Researcher: The surface this minibinder covers is a largely helical, acidic face with a hydrophobic patch. It belongs to bacterial acyl carrier protein, which carries growing chains during fatty acid synthesis.

The target sequence is MNQEILQRVQEIVVEQLDVEADRVTPEANFVNDLDADSLDVVELVMALEEAFEIEIGDEEAEKIATVGDAVAHIESKTQAAA

The starting binder is SRERFRREARAQLEDLVEQGFGPELVRYDRERVERLIDRMMDLADEIMEEEDVDVDSEEELPRVVWRVMRAHSPDLRELKAELREELRAQ

Predicted structure:
């Protein structure tokens, strides 16, 4: 798991969900563990797209449930460019 | 069928909106919530017509639902905030 991407995702999640950083682990579920509602998840996905300058397709977005899921998708988009 | 697909899409949108708003806000003003969902379904109908959506594909239903949620995210957030303020003011 890319630690630079993970750290940046964690910062965005902390800012968007207003949760303590130590709760934002790779295994944390946005809804179940971090108190996100369905609207928060949609907005979080859009914030990640903007921060990493990528597009997360609708089929991919629906599968993002944990912090680790988000990191994995971002890694795939940025590593393909490399 | 298209009618079945549309019915399932609306059901999923209703579930997501209720999850995001919570039952207290939805009960406070169901009419405004339903009107927003009607507009969201207008977009879903446009997507189905313009993109010739395969109504039997398991992947198409969640794709359409998510696209509609994404497009209306600002509207949903604004309505939620309005209802919360009104309920608290009472």
């Amino acid at each position: 798991m890319n630690q630079e991407i993970l750290q940046r995702v964690q910062e965005i999640v902390v800012e968007q969900l207003d949760v303590e950083a130590d709760r934002v682990t790779p295994e944390a579920n946005f809804v179940n563990d971090l108190d996100a509602d369905s609207l928060d998840v949609v907005e979080l996905v859009m914030a990640l797209e903007e921060a990493f300058e990528i597009e997360i397709g609708d089929e991919e977005a629906e599968k993002i449930a944990t912090v680790g899921d988000a990191v994995a998708h971002i890694e795939s988009k940025t590593q393909a460019a490399a | 069928s298209r009618e079945r697909f549309r019915r399932e899409a609306r059901a999923q949108l209703e579930d997501l909106v209720e999850q995001g708003f919570g039952p207290e806000l939805v009960r406070y003003d169901r009419e405004r919530v339903e009107r927003l969902i009607d507009r969201m379904m207008d977009l879903a109908d446009e997507i189905m017509e313009e993109e010739d959506v395969d109504v039997d594909s398991e992947e198409e239903l969640p794709r359409v639902v998510w696209r509609v949620m994404r497009a209306h995210s600002p509207d949903l957030r604004e309505l939620k905030a309005e209802l919360r303020e009104e309920l608290r003011a009472q």

Modeller: All the structures and binding effects we discuss come from computation, not measurement. Binder helix 1 sits by the target's S38 and L39, while helix 4 crosses L39, V42, M46 and the acidic residues around them.

Researcher: Is binding better after Q19→D in helix 1, or not?

Modeller: Not better; it's predicted to be about unchanged. Glutamine only grazes the target's V31, D37 and S38, whereas aspartate rests against S38 and hydrogen-bonds to its side chain and backbone. Those bonds bring no clear gain in this mutant, so the starting design stays.

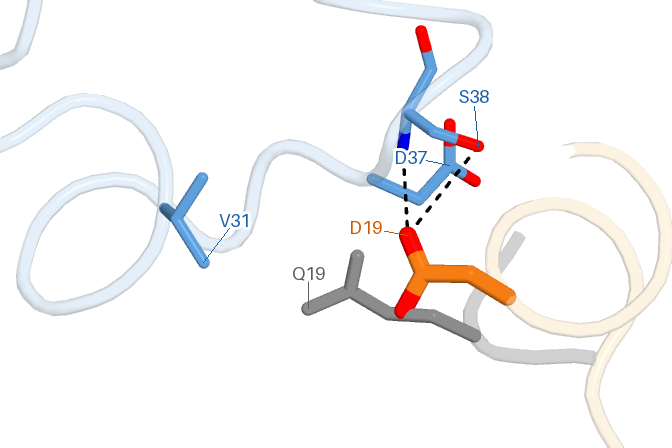
Q19→D near target V31, D37 and S38, with the old side chain gray, the new one orange and target residues blue. Only one of the repeated predictions is pictured each time, with dashes for its possible hydrogen bonds; the text counts only contacts that most of the models share.

Researcher: Will the target be bound less tightly after R67→K in helix 4?

Modeller: No, about equally tightly in the model. Arginine lies against the target's D58. Lysine finds no lasting partner, and binder W66 loses touch with target V41, so both contacts seem dispensable.

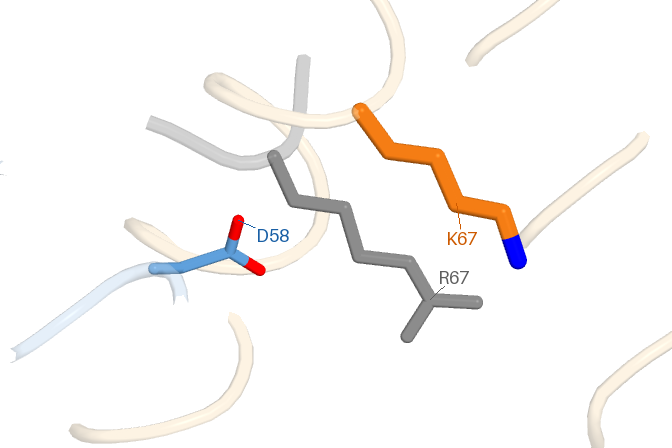
R67→K beside target D58.

Researcher: Can you tell me whether R70→I in helix 4 improves or worsens binding?

Modeller: It greatly worsens predicted binding. Arginine leans on the target's M46, forms salt bridges with E49 and D58, and hydrogen-bonds to the I56 backbone. With isoleucine, the binder cannot be placed reliably, probably because a short hydrophobic side chain supplies none of those polar interactions.

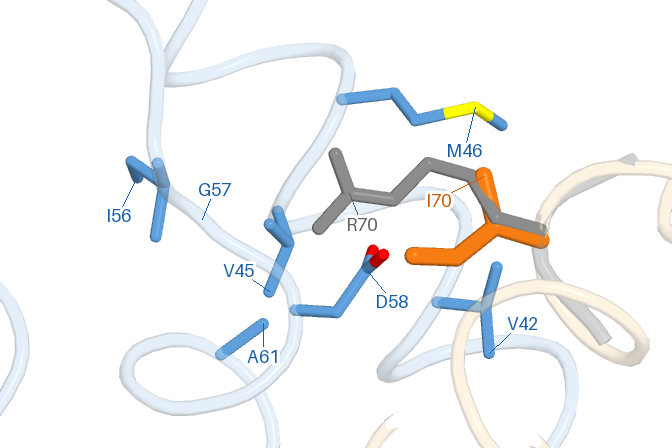
R70→I laid onto the earlier pose, with target V42, V45, M46, I56, G57, D58 and A61.

Researcher: Is binding better after E3→P in helix 1, or not?

Modeller: Not better; the prediction hardly moves. Neither residue has a steady hold on the target. Elsewhere, binder P62, W66 and R67 lose contact with target E62, V41 and D58 respectively, at no apparent cost.

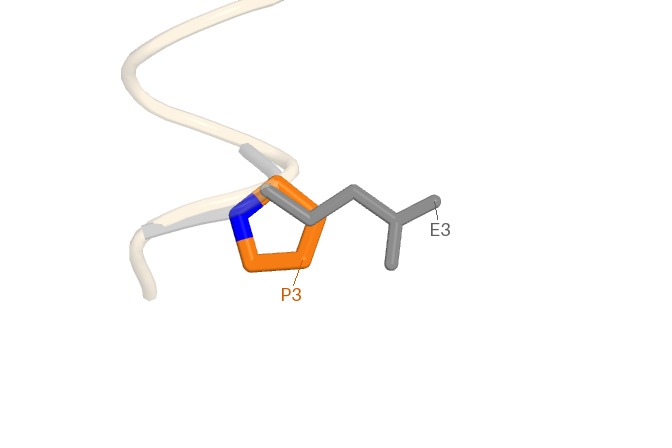
E3→P, with the old binder laid onto the new pose and no target residue near enough to draw.

Researcher: Will the target be held less tightly after W66→V in helix 4?

Modeller: No, the expected grip is much the same. Tryptophan spreads over the target's V41, V42, D58, A61 and E62. Valine reaches only D58, and binder R70 comes off target M46. The contacts don't explain why so much packing can go. W66 stays.

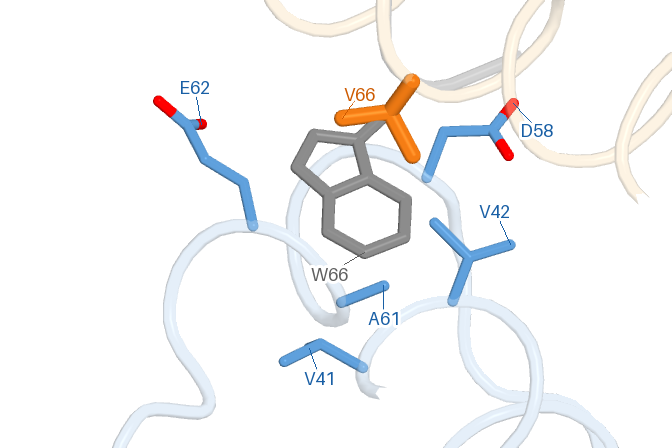
W66→V with target V41, V42, D58, A61 and E62.

Researcher: Does R70→N improve or worsen binding?

Modeller: It worsens it severely in the prediction. Arginine's links to target M46, E49, I56 and D58 give way to a complex with no dependable arrangement. Asparagine can hydrogen-bond but, like isoleucine, is short and uncharged, which suggests this site needs reach and positive charge.

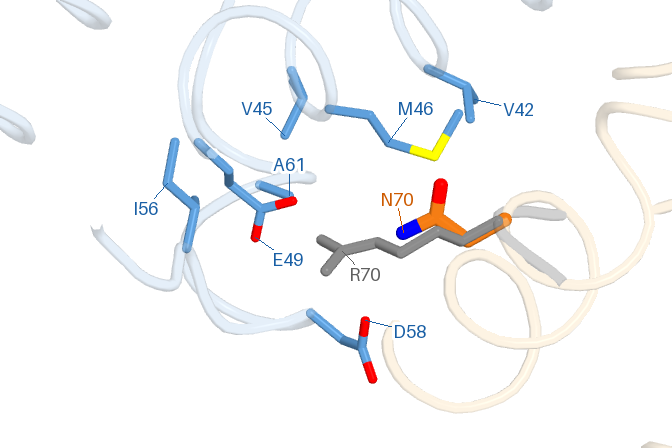
R70→N laid onto the earlier pose, with target V42, V45, M46, E49, I56, D58 and A61.

Researcher: Is binding better after E59→M in the binder's helix 4, or not?

Modeller: Not better; computed binding is similar. The binder's glutamate sits near the target's own E59, a pairing of like charges. Methionine removes that pairing and just brushes the same residue, so the repulsion appears to cost little.

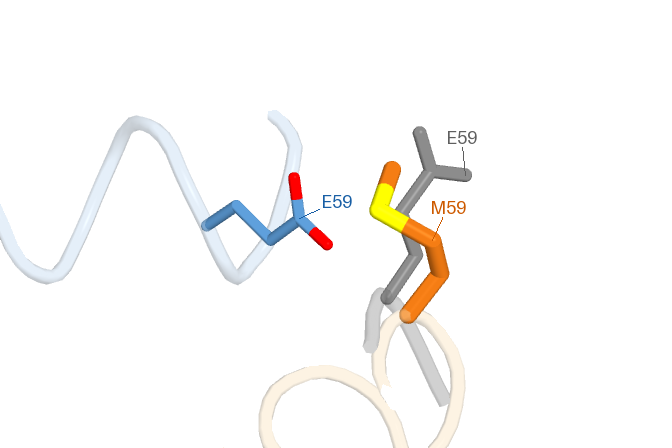
Binder E59→M near target E59, with the old binder laid onto the new pose.

Researcher: Will the target be bound less tightly after E59→P instead?

Modeller: No, about as tightly, by prediction. Proline also trades the like-charge pairing for a faint touch on target E59. It often disrupts helices, but seems tolerated here. The starting binder remains the best design so far.

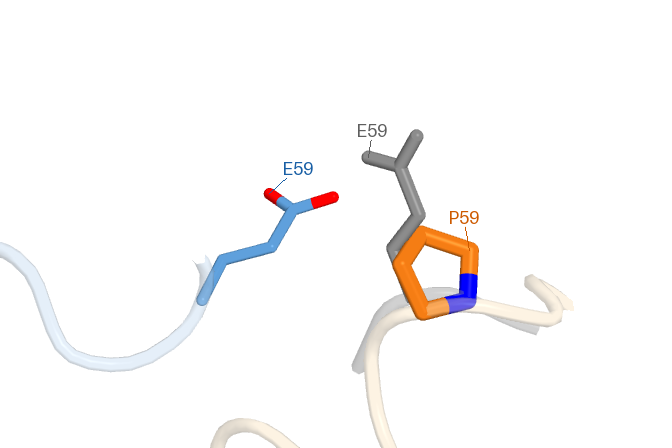
Binder E59→P near target E59.

Researcher: Can you tell me whether L16→D in helix 1 helps or hurts?

Modeller: Neither; it looks neutral in the model. Leucine sits against target S38 and hydrogen-bonds to it through its own backbone. Aspartate keeps only the packing, while binder Q19 gains a hydrogen bond to S38, perhaps compensating.

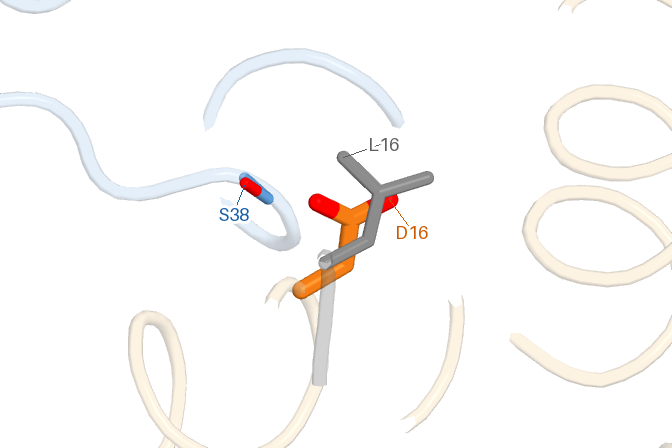
L16→D beside target S38.

Researcher: Is binding better after G20→A in helix 1, or not?

Modeller: Better, yes, as predicted. Glycine's backbone hydrogen bond to target S38 gives way to light touches on D37, S38 and L39, and binder F21 leaves target L39. Those contacts don't explain the gain, though alanine may steady the helix. This mutant becomes the best design so far.

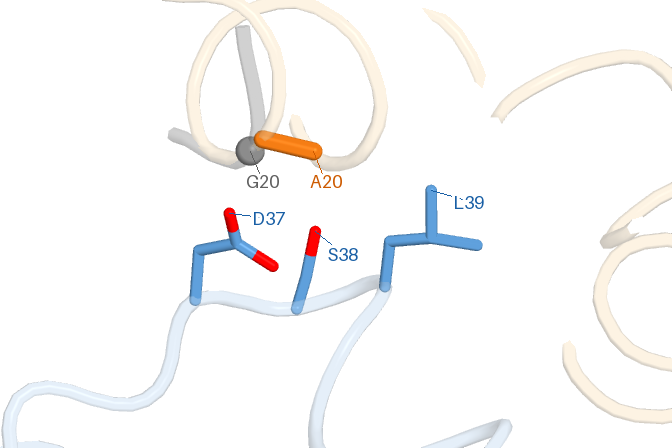
G20→A with target D37, S38 and L39.

Researcher: With A20 carried forward, will the target be bound less tightly after M69→V in helix 4?

Modeller: Yes, less tightly in the model. Both side chains meet the target's V42, but binder R70 loses its salt bridge to target D58. That loss need not be the cause: valine is also shorter and less suited to a helix. M69 stays.

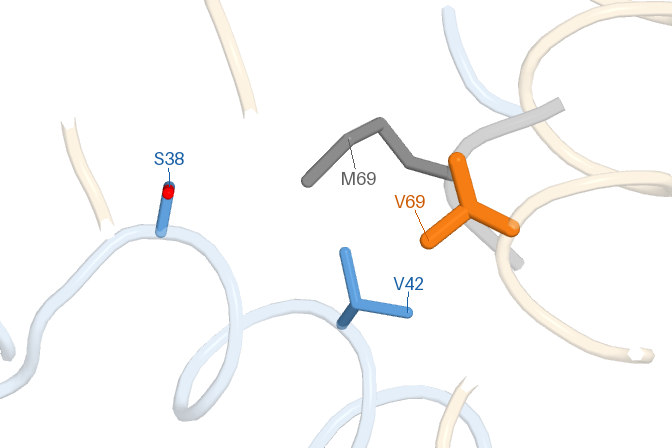
M69→V with target S38 and V42.

Researcher: Does A20→L improve or worsen binding?

Modeller: It sharply worsens expected binding. Alanine skims target D37, S38 and L39, whereas the leucine mutant has no trustworthy placement. There is probably too little room for the larger side chain.

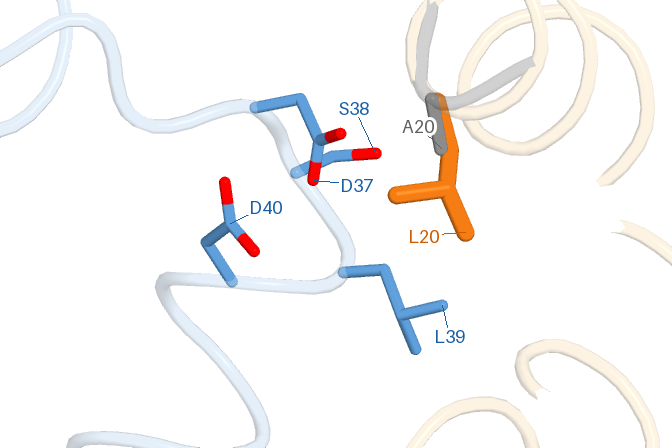
A20→L laid onto the earlier pose, with target D37, S38, L39 and D40.

Researcher: Is binding better after L76→A in helix 4, or not?

Modeller: Not. It's predicted to be worse. Both residues contact the target's L39, but alanine presumably buries less of that hydrophobic side chain.

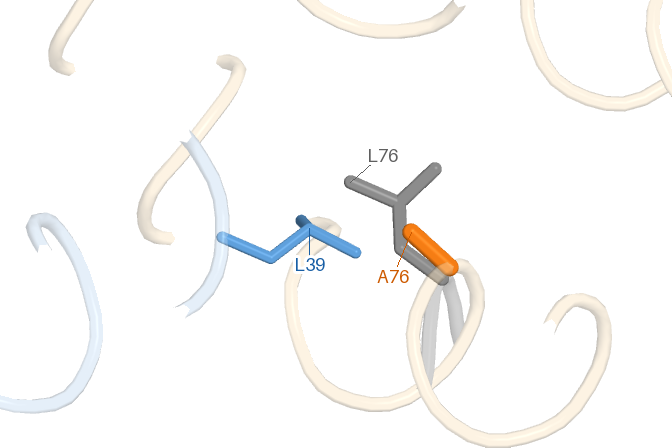
L76→A beside target L39.

Researcher: Will the target be bound less tightly after Q19→D, now alongside A20?

Modeller: No, far more tightly, the prediction says. Glutamine merely rests on target S38, while aspartate adds hydrogen bonds to its side chain and backbone. The gain comes despite binder R70 losing its bridge to target D58. This replacement is neutral beside G20, so alanine may hold the helix where those bonds pay off. The best design so far now carries D19 and A20.

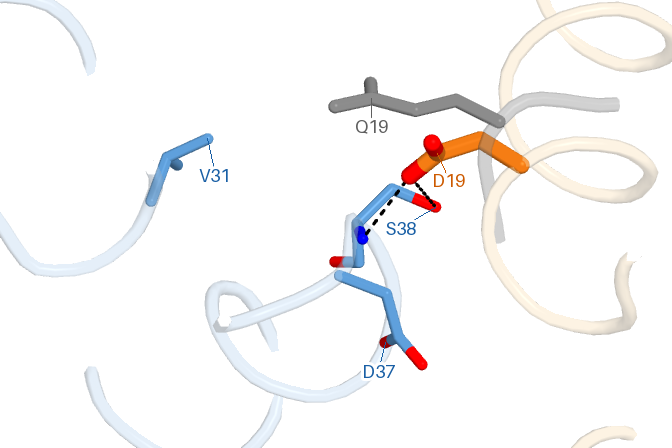
Q19→D with target V31, D37 and S38.

Researcher: Can you tell me whether E59→R in the binder improves or worsens binding?

Modeller: Neither; the computed effect is about neutral. The like-charge pairing with target E59 becomes a salt bridge, yet arginine matters as little as methionine or proline. Water may screen the charges here. Glutamate stays.

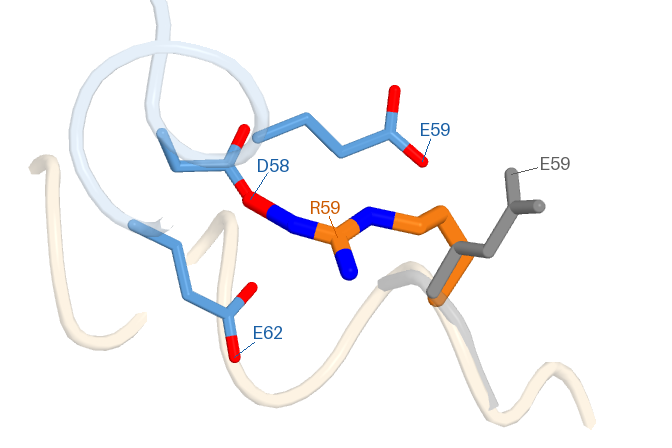
Binder E59→R with target D58, E59 and E62.

Researcher: Is binding better after L76→Y, or not?

Modeller: Not. It's modelled as much worse. Leucine nestles against target L39, but with tyrosine no convincing complex emerges. Taken with alanine, this suggests a site sized for a medium hydrophobic side chain.

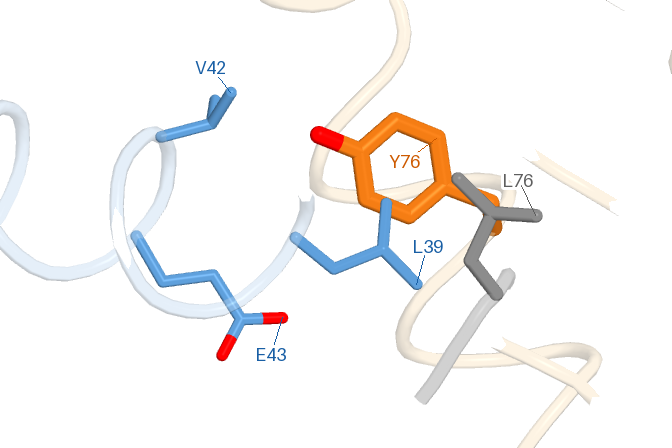
L76→Y laid onto the earlier pose, with target L39, V42 and E43.

Researcher: Will the target be bound less tightly after R77→H in helix 4?

Modeller: Yes, far less tightly, by prediction. Arginine lies along target L39 and forms salt bridges with D40 and E43. Histidine scarcely reaches L39 and E43, and binder R63 loses its packing against target D58. Being shorter and mostly uncharged, histidine probably cannot serve that acidic pair.

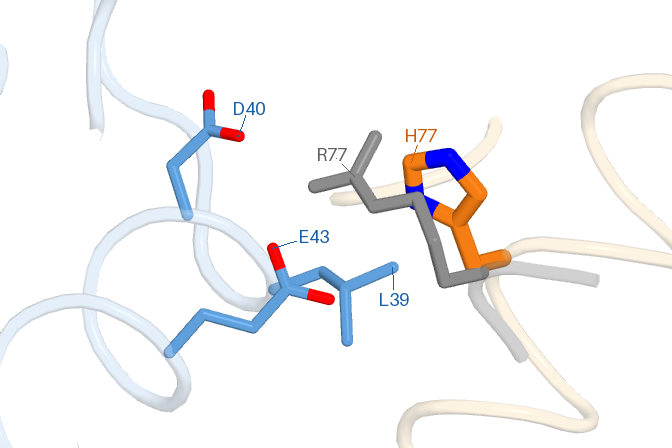
R77→H with target L39, D40 and E43.

Researcher: Does A20→K help or hurt binding?

Modeller: It hurts badly in the model. Alanine now fits against target L39, while lysine leaves the binder's position uncertain. As with leucine, size is the likely problem, even with acidic target residues nearby.

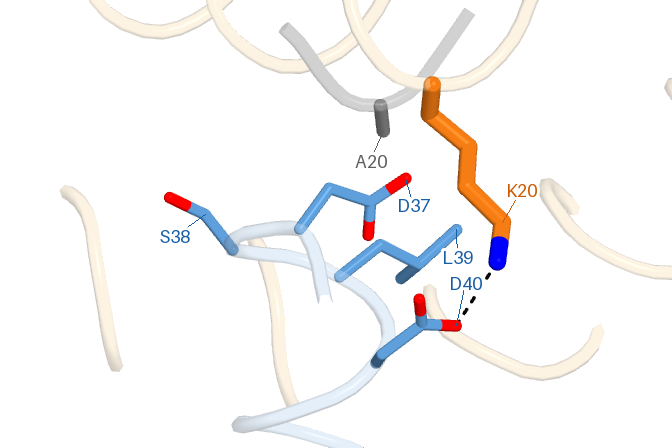
A20→K laid onto the earlier pose, with target D37, S38, L39 and D40.

Researcher: Is binding better after R70→K, or not?

Modeller: Better, yes, in the prediction. Arginine here lies against target M46 and pairs with E49. Lysine keeps both contacts and adds a hydrogen bond to the target's I56 backbone, as does binder W66. Unlike isoleucine and asparagine, it preserves reach and charge, and its smaller tip may fit more neatly. K70 is kept.

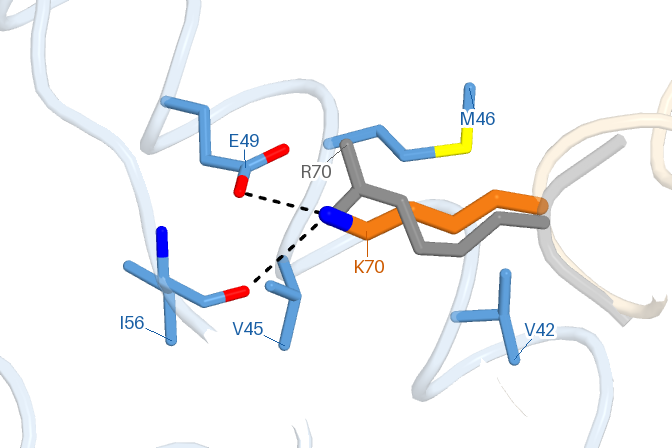
R70→K with target V42, V45, M46, E49 and I56.

Researcher: Which design is best overall?

Modeller: The one with Q19→D/G20→A/R70→K. It is predicted to bind far better than the starting binder, and its interface is modelled with confidence.

Its sequence is SRERFRREARAQLEDLVEDAFGPELVRYDRERVERLIDRMMDLADEIMEEEDVDVDSEEELPRVVWRVMKAHSPDLRELKAELREELRAQ

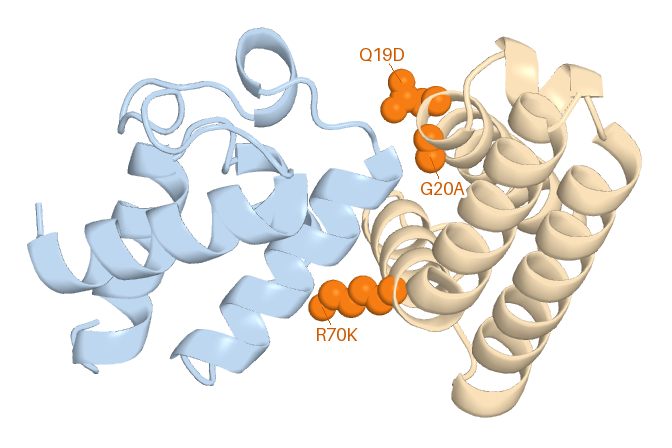
The whole final complex, with the target pale blue, the binder pale orange and the side chains of Q19→D/G20→A/R70→K as orange spheres.

Researcher: What does this target want from a binder?

Modeller: On binder helix 1, the predictions favor aspartate at 19 to hydrogen-bond with target S38, together with a small alanine at 20 against target L39.

On helix 4, they favor long, positive side chains: lysine at 70 for the target's E49 and I56 backbone, and arginine at 77 for its D40 and E43. Methionine at 69 and leucine at 76 cover the target's hydrophobic V42 and L39. Binder K80 also pairs with target D37, though no mutant tests its worth. Binder positions 3, 16, 59, 66 and 67 tolerate the replacements tried.

The predictions argue against bulk at 20, short or uncharged side chains at 70 and 77, valine at 69, and either shrinking 76 or giving it a tyrosine ring.